The starting design is a 67-residue minibinder whose first strand pairs with a strand of the target, the gammaproteobacterial 3-deoxy-D-manno-octulosonate 8-phosphate phosphatase KdsC. None of these binders has been made or tested; all structures and binding effects are predictions.

Target: MGNIDSQIIKKANAVDLLIFDVDGVLTDGGIYISENGEESKRFFAQDGHGIKILQSINVEIAILSGRYSKSVEVRGKELGIKFIIQNSKDKYSDFKKNFMDKYKPENVCFVGDDIVDINLMKDAGLSITVPGANYNDVRKHADWITPRLGGFGAARDVCDLIYYAKKKNGPE

Starting binder: MKTFDEMEEDLEEEGLYLEEFEISVRGGKIYLTAFARDEDGYLSVFLYEVDDAKIVSDPELIYKEAR

Computed backbone of the complex, before any changes:
Amino acid sequence: MGNIDSQIIKKANAVDLLIFDVDGVLTDGGIYISENGEESKRFFAQDGHGIKILQSINVEIAILSGRYSKSVEVRGKELGIKFIIQNSKDKYSDFKKNFMDKYKPENVCFVGDDIVDINLMKDAGLSITVPGANYNDVRKHADWITPRLGGFGAARDVCDLIYYAKKKNGPE
Amino acid sequence: MKTFDEMEEDLEEEGLYLEEFEISVRGGKIYLTAFARDEDGYLSVFLYEVDDAKIVSDPELIYKEAR
């Protein structure tokens, strides 16, 4: 955290709502299907620990995914995430519908990794992507790129950034 | 019934640290496969049954790395 731009720390300090994409962020983005067509998803334990730490200091956590997976529903529920939005056809529209009556964009952090995420990334007060994001346009609209890959600690890196920023001085 | 946190605590009481896990649907049931390592880095893998986002079975050891 010591080499992070002070502007990024300021944006992270302001976060009241943290929204995660799932595939390629909370997971490695892999498709795991058994020979019988049964689906699975793999999660990183430290990501959950980071989420719980942020919840304990009143940062709301949300999931916003263009796909549906029962595994994501289970993971989100067990973490106590109240806003699990799956099958999103337009992530920016669903963000506006579900969150903008309670949260100003400057108090929102969004973590995404693909072209469909760009419109929401443009409006969020803190926009973050992961090293696995392959499109320059996604990276261009990110304020910060996590040190670790999706599914291997990227979400924990985001949680640690926000926690550090809030611990240092409280809200600005 | 146990939360995932309580399952993780049980593993820690045995000197095992949860690293990653897989949530899968098989035959209409939900399973959790836990990948946990001891302090020396040796892997143990456990299978649990999940219902309503809770652990509802005892751990089933399905793999333990030899020392």

The binder's Glu19, Phe21, Ile23 and Val25 form backbone hydrogen bonds with the target's Ala45, Phe43, Lys41 and Glu39, respectively. Its first helix, second strand and a loop lean on helical parts of the target. Each candidate below alters the parent, the best binder so far.

## Candidate 1

Q: Binder Arg26, in the first strand, rests on target Glu38, while binder Phe35, in the second, has no lasting target contact. Is weaker binding predicted for Arg26Met + Phe35Asp?

A: Yes, much weaker binding is predicted. Met26 only grazes Glu38, and binder Val25 loses its backbone bond to target Glu39. Asp35 gains a salt bridge with target Arg42, but replacing an aromatic ring with a charge may unsettle the binder's fold.

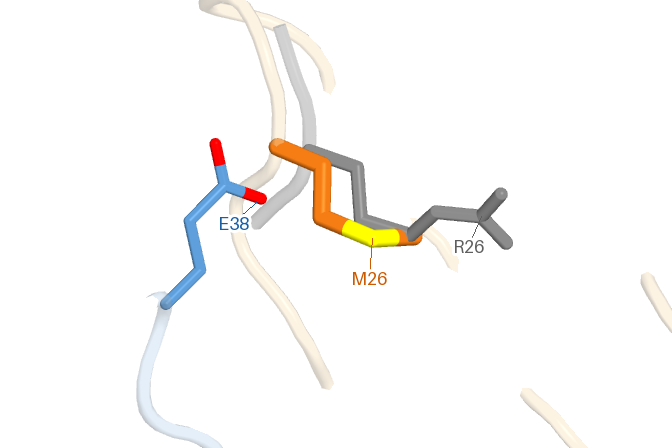
Arg26Met beside target Glu38, with the old side chain gray, the new one orange and the target blue. Throughout, dashed lines are the polar contacts of just the one model drawn; some don't hold up in repeat predictions, and the text doesn't count them.

## Candidate 2

Q: Binder Val25 lies against target Lys70, and binder loop residue Ala53 against target Lys77 and Glu78. Is Val25Arg + Ala53Asn expected to make a weaker binder?

A: Yes, it is predicted to be weaker. Asn53 keeps the loop's contacts, but Arg25 loses the backbone pairing, and binder Ile30 leaves target Lys70 and Val74. This end of the interface appears to loosen.

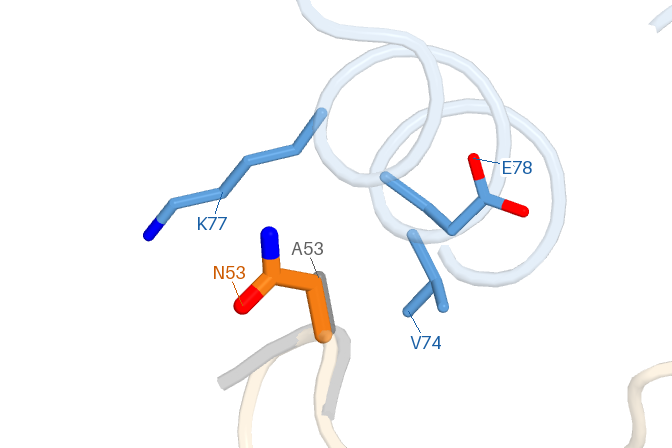
Ala53Asn with target Val74, Lys77 and Glu78.

## Candidate 3

Q: Asp5, in the binder's first helix, forms a salt bridge with target Lys52; Ser44, in its third strand, has no regular target partner. Plainly, does Asp5Tyr + Ser44Thr help or harm computed binding?

A: It is predicted to help, and this becomes the parent. Neither new residue touches the target consistently, so the contacts do not explain the gain.

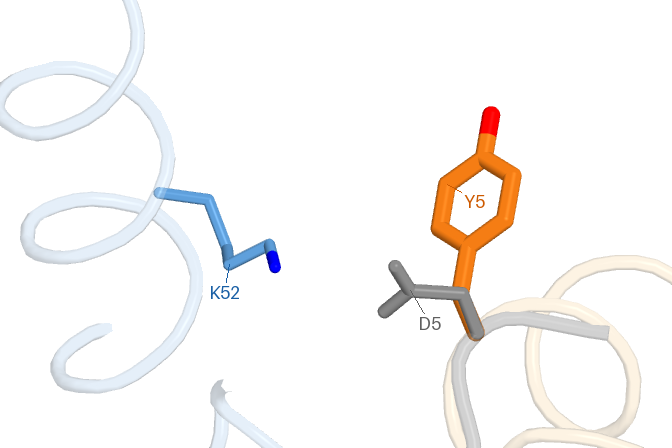
Asp5Tyr with target Lys52.

## Candidate 4

Q: Binder Phe21, midway along the paired strand, sits against target Phe43 and Arg75. Does Phe21His weaken the predicted interaction?

A: Yes, the modelled interaction weakens greatly. His21 keeps the same partners, and binder Glu22 even gains bonds to target Ser40 and Arg42. The smaller, more polar ring is probably a poor match for the hydrophobic Phe43.

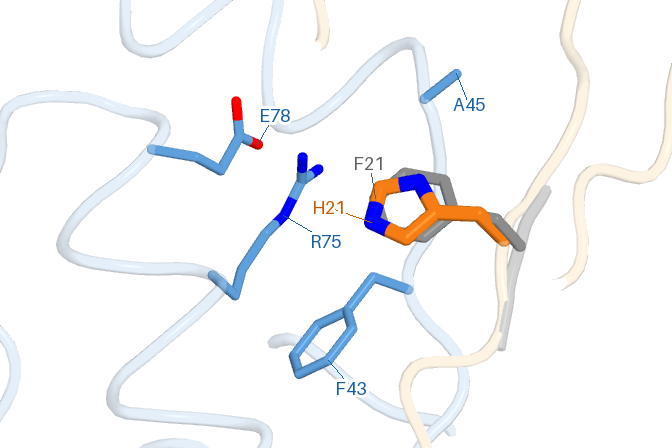
Phe21His with target Phe43, Ala45, Arg75 and Glu78.

## Candidate 5

Q: Binder helix residue Phe4 touches target Glu78, and binder strand residue Glu22 touches target Arg42. Would Phe4Ile + Glu22Phe be expected to bind less well than the parent?

A: No, comparable binding is expected, and the parent stays. Ile4 still meets Glu78, Phe22 adds target Tyr32, and binder Ser24 gains a hydrogen bond to target Ser40. The substitutions could be neutral or could offset each other.

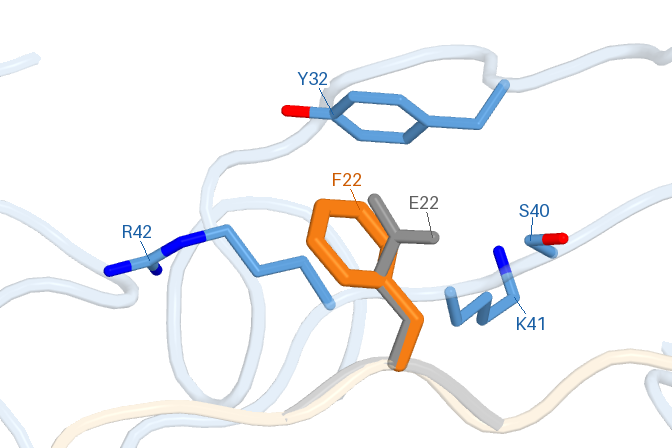
Glu22Phe with target Tyr32, Ser40, Lys41 and Arg42.

## Candidate 6

Q: Binder Glu20, in the first strand, forms a salt bridge with target Arg42; binder Ile30, in the second, meets target Lys70 and Val74. As modelled, does Glu20Ser + Ile30Val make a weaker binder?

A: No, a stronger one is predicted, and both substitutions carry forward. Ser20 hydrogen-bonds to Arg42 and touches target Phe44, while Val30 retains Lys70. Smaller side chains may allow a closer fit, though neither can be credited alone.

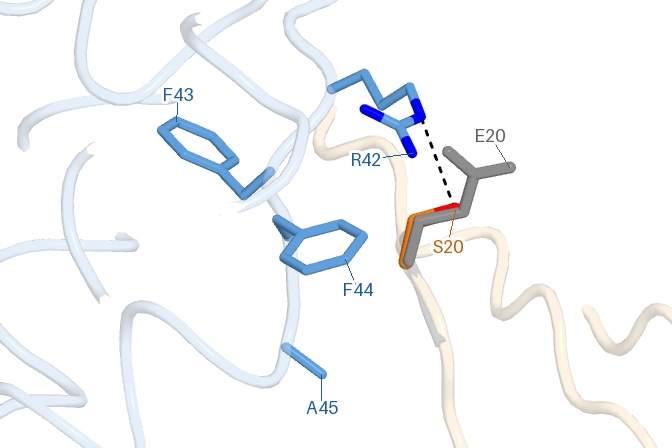
Glu20Ser with target Arg42, Phe43, Phe44 and Ala45.

## Candidate 7

Q: With binder Ser20 against target Arg42 and Phe44, and binder Val30 against target Lys70, does Ser20Gln + Val30Glu help or harm?

A: It harms computed binding. Gln20 keeps both neighbours but loses the hydrogen bond. Glu30 forms a salt bridge with Lys70 and touches target Val74, a nonpolar neighbour that may suit its charge poorly.

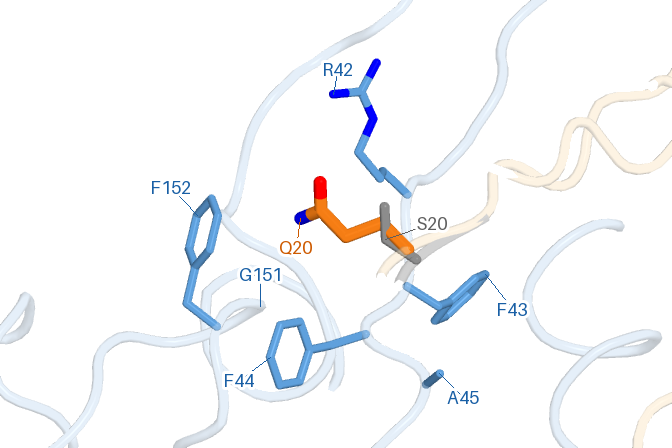
Ser20Gln with target residues including Arg42, Phe44 and Phe152.

## Candidate 8

Q: Leu18, early in the binder's paired strand, rests on target Ala45. Does Leu18Tyr weaken the modelled interaction?

A: Yes, a large weakening is predicted. Tyr18 still touches Ala45, as binder Phe21 now does too, so no lost contact accounts for it. The rigid, bulky ring may fit less well.

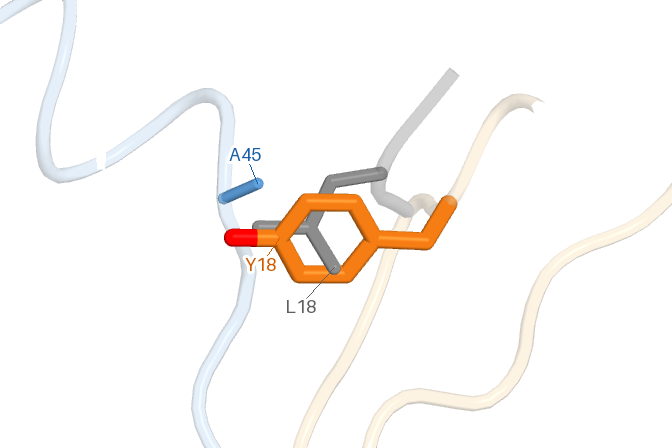
Leu18Tyr with target Ala45.

## Candidate 9

Q: Binder Ile23 nestles among target Phe43, Ser71, Val74 and Arg75, and binder Phe4 meets target Glu78. Would poorer binding be expected from Phe4His + Ile23Lys?

A: Yes, far poorer binding is expected. The binder cannot be placed reliably, so its new contacts are unknown. Burying lysine's charge between the target's strand and helix is a plausible cause, though His4 may contribute.

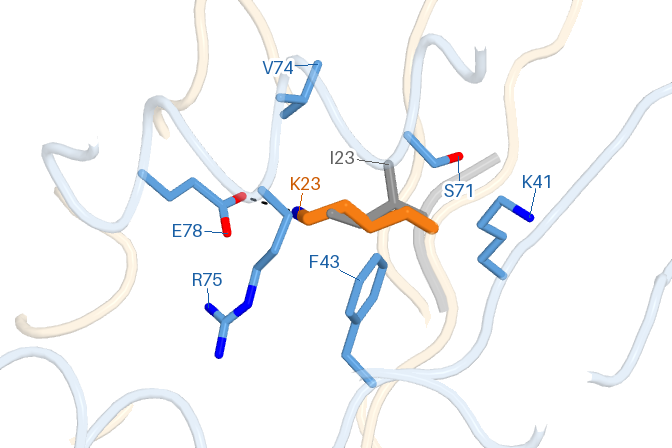
Ile23Lys with target residues including Phe43, Ser71, Val74 and Arg75.

## Candidate 10

Q: Binder Ile23 fills that same niche, and binder Ala53 adjoins target Lys77 and Glu78. Is Ile23Gln + Ala53Arg expected to make a weaker binder?

A: Yes, a far weaker one is predicted, again without a trustworthy bound arrangement. The niche may reject even an uncharged polar group, although Arg53 near the positive Lys77 could also hurt.

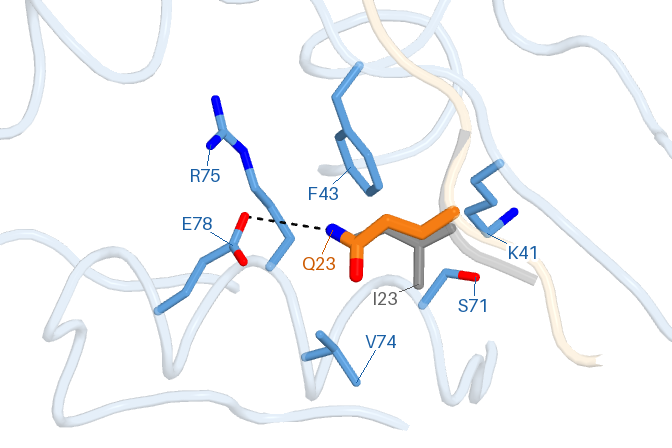
Ile23Gln with target residues including Phe43, Ser71, Val74 and Arg75.

## Candidate 11

Q: Binder Glu22 lies on target Arg42, while binder loop residue Lys54 has no stable target contact. Put plainly, does Glu22Phe + Lys54Gly help or harm?

A: Neither, really, in the prediction, so the parent stays. Phe22 reaches target Tyr32, and binder Ser24 and Val25 gain hydrogen bonds to target Ser40 and Glu39. Possibly offsetting this, the loop releases target Lys77 and binder Ser20 sits less snugly against Arg42.

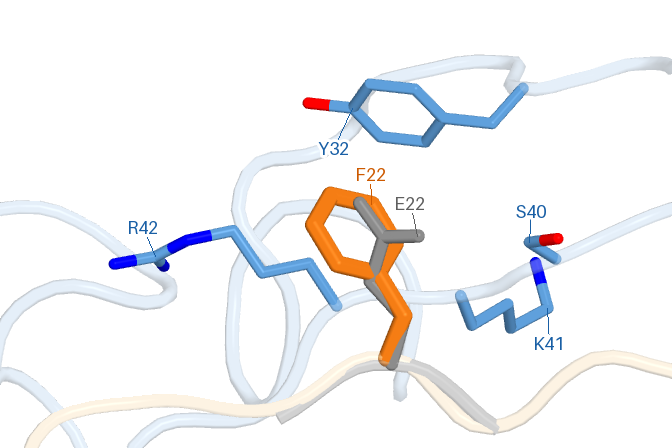
Glu22Phe with target Tyr32, Ser40, Lys41 and Arg42.

## Candidate 12

Q: Val25, late in the binder's first strand, touches target Lys70. Does Val25Glu weaken the predicted interaction?

A: No, the computed interaction is essentially unaffected, and valine stays. Glu25 lies against Lys70 without forming a salt bridge, so it seems to offer nothing extra.

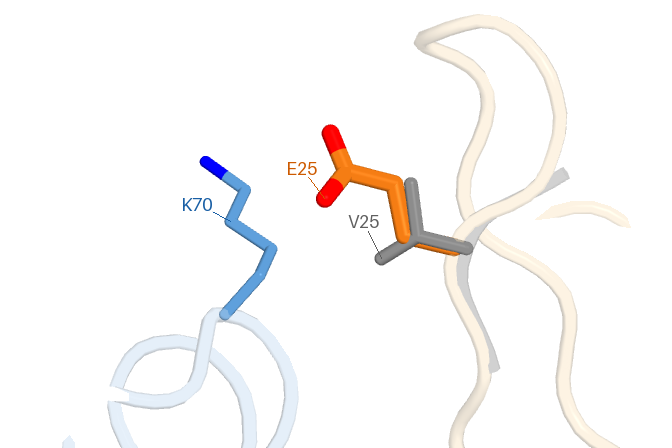
Val25Glu with target Lys70.

## Candidate 13

Q: Binder Phe4 and Val30 meet the target helix at Glu78 and Lys70, respectively. Would Phe4Tyr + Val30Ala be expected to bind less well?

A: Yes, much weaker binding is predicted. Tyr4 keeps Glu78, but Ala30 loses Lys70 and only brushes target Val74. Alanine may be too short, or tyrosine's hydroxyl unwelcome; a new salt bridge from binder Arg26 to target Glu38 does not compensate.

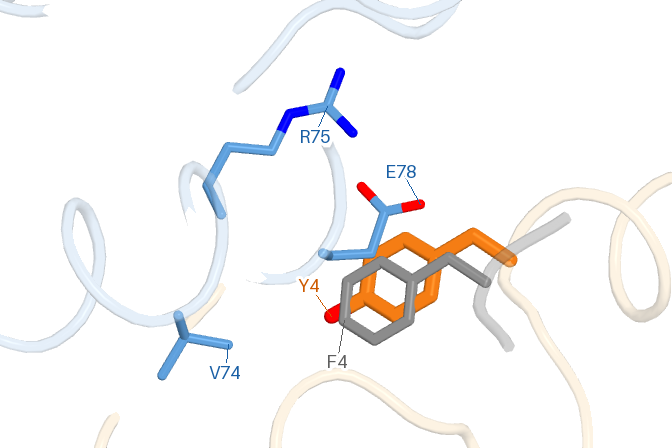
Phe4Tyr with target Val74, Arg75 and Glu78.

## Candidate 14

Q: Binder Phe4 leans on target Glu78, and binder strand residue Ser24 on target Ser40. Is Phe4Ala + Ser24Tyr predicted to make a weaker binder?

A: Yes, a much weaker one as modelled. Ala4 hardly reaches Glu78, while Tyr24 stays against Ser40. Lost bulk in the helix, added bulk on the strand, or both could be responsible.

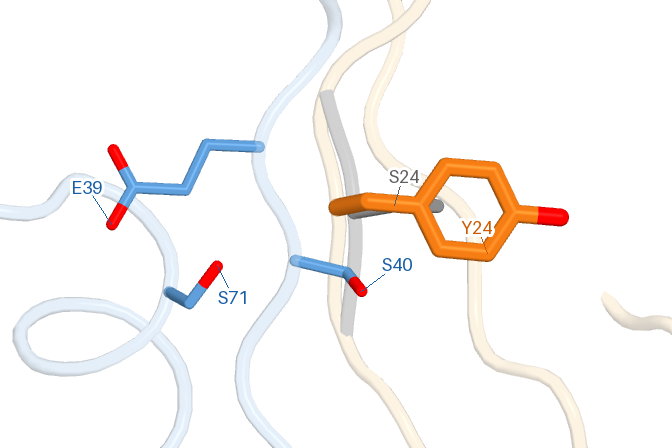
Ser24Tyr with target Glu39, Ser40 and Ser71.

## Candidate 15

Q: In the parent, Arg26 only skims the target's loop residue Glu38. Does Arg26Lys help or harm?

A: Neither; predicted binding is about the same, and arginine stays. Lys26 settles against Glu38, and keeping a long, positive side chain probably changes little.

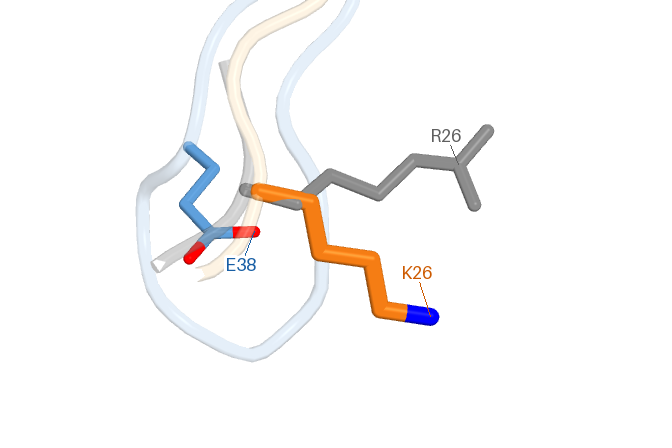
Arg26Lys with target Glu38.

## Candidate 16

Q: Glu22, on the binder's paired strand, rests on target Arg42. Does Glu22Met weaken the modelled interaction?

A: No, it is predicted to tighten, and the substitution is kept. Met22 spans target Tyr32 and Arg42, while binder Ser24 trades packing on target Ser40 for a hydrogen bond. Nonpolar contact with Tyr32 may help. Phenylalanine reaches it too without a net gain, perhaps because of its rigidity or its accompanying substitutions.

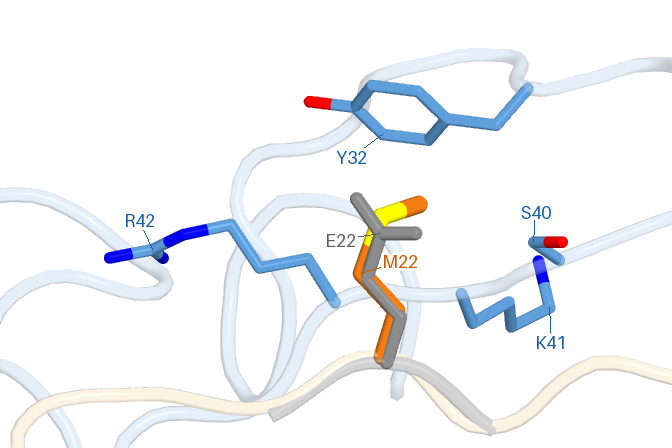
Glu22Met with target Tyr32, Ser40, Lys41 and Arg42.

## What the target favors

The best design is candidate 16, carrying Asp5Tyr + Glu20Ser + Glu22Met + Ile30Val + Ser44Thr. It is predicted to bind far better than the start, with a confidently modelled interface.

Final binder: MKTFYEMEEDLEEEGLYLESFMISVRGGKVYLTAFARDEDGYLTVFLYEVDDAKIVSDPELIYKEAR

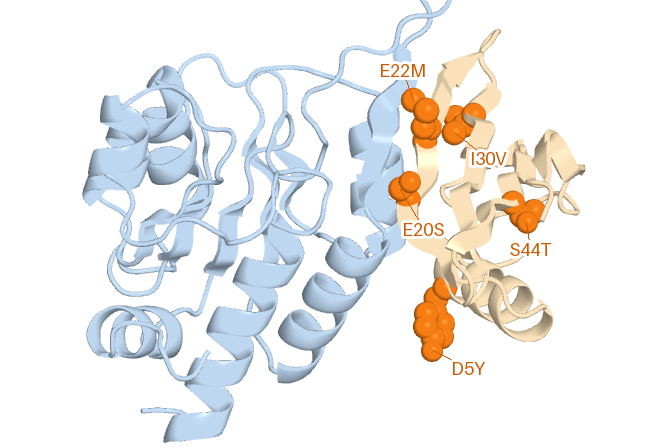
The final complex, with the target pale blue, the binder pale orange and side chains that differ from the start as orange spheres.

The predictions favor a binder strand that pairs with the target's backbone and carries hydrophobic side chains: Leu18 on target Ala45, Phe21 and Ile23 around target Phe43 and Arg75, and Met22 across target Tyr32 and Arg42. Small, polar serines appear to suit binder positions 20 and 24. Against the target helix, the predictions favor phenylalanine or perhaps isoleucine at binder position 4 and valine at 30, although the evidence for these last four positions, and for 23, comes from paired substitutions.

Binder position 25 tolerates glutamate, and 26 tolerates lysine. The predictions argue against tyrosine at 18 and histidine at 21 and, less directly, against polar residues at 23 and alanine at 4 or 30. They give little reason to chase salt bridges, since several poorer candidates gain one and two improved candidates give one up.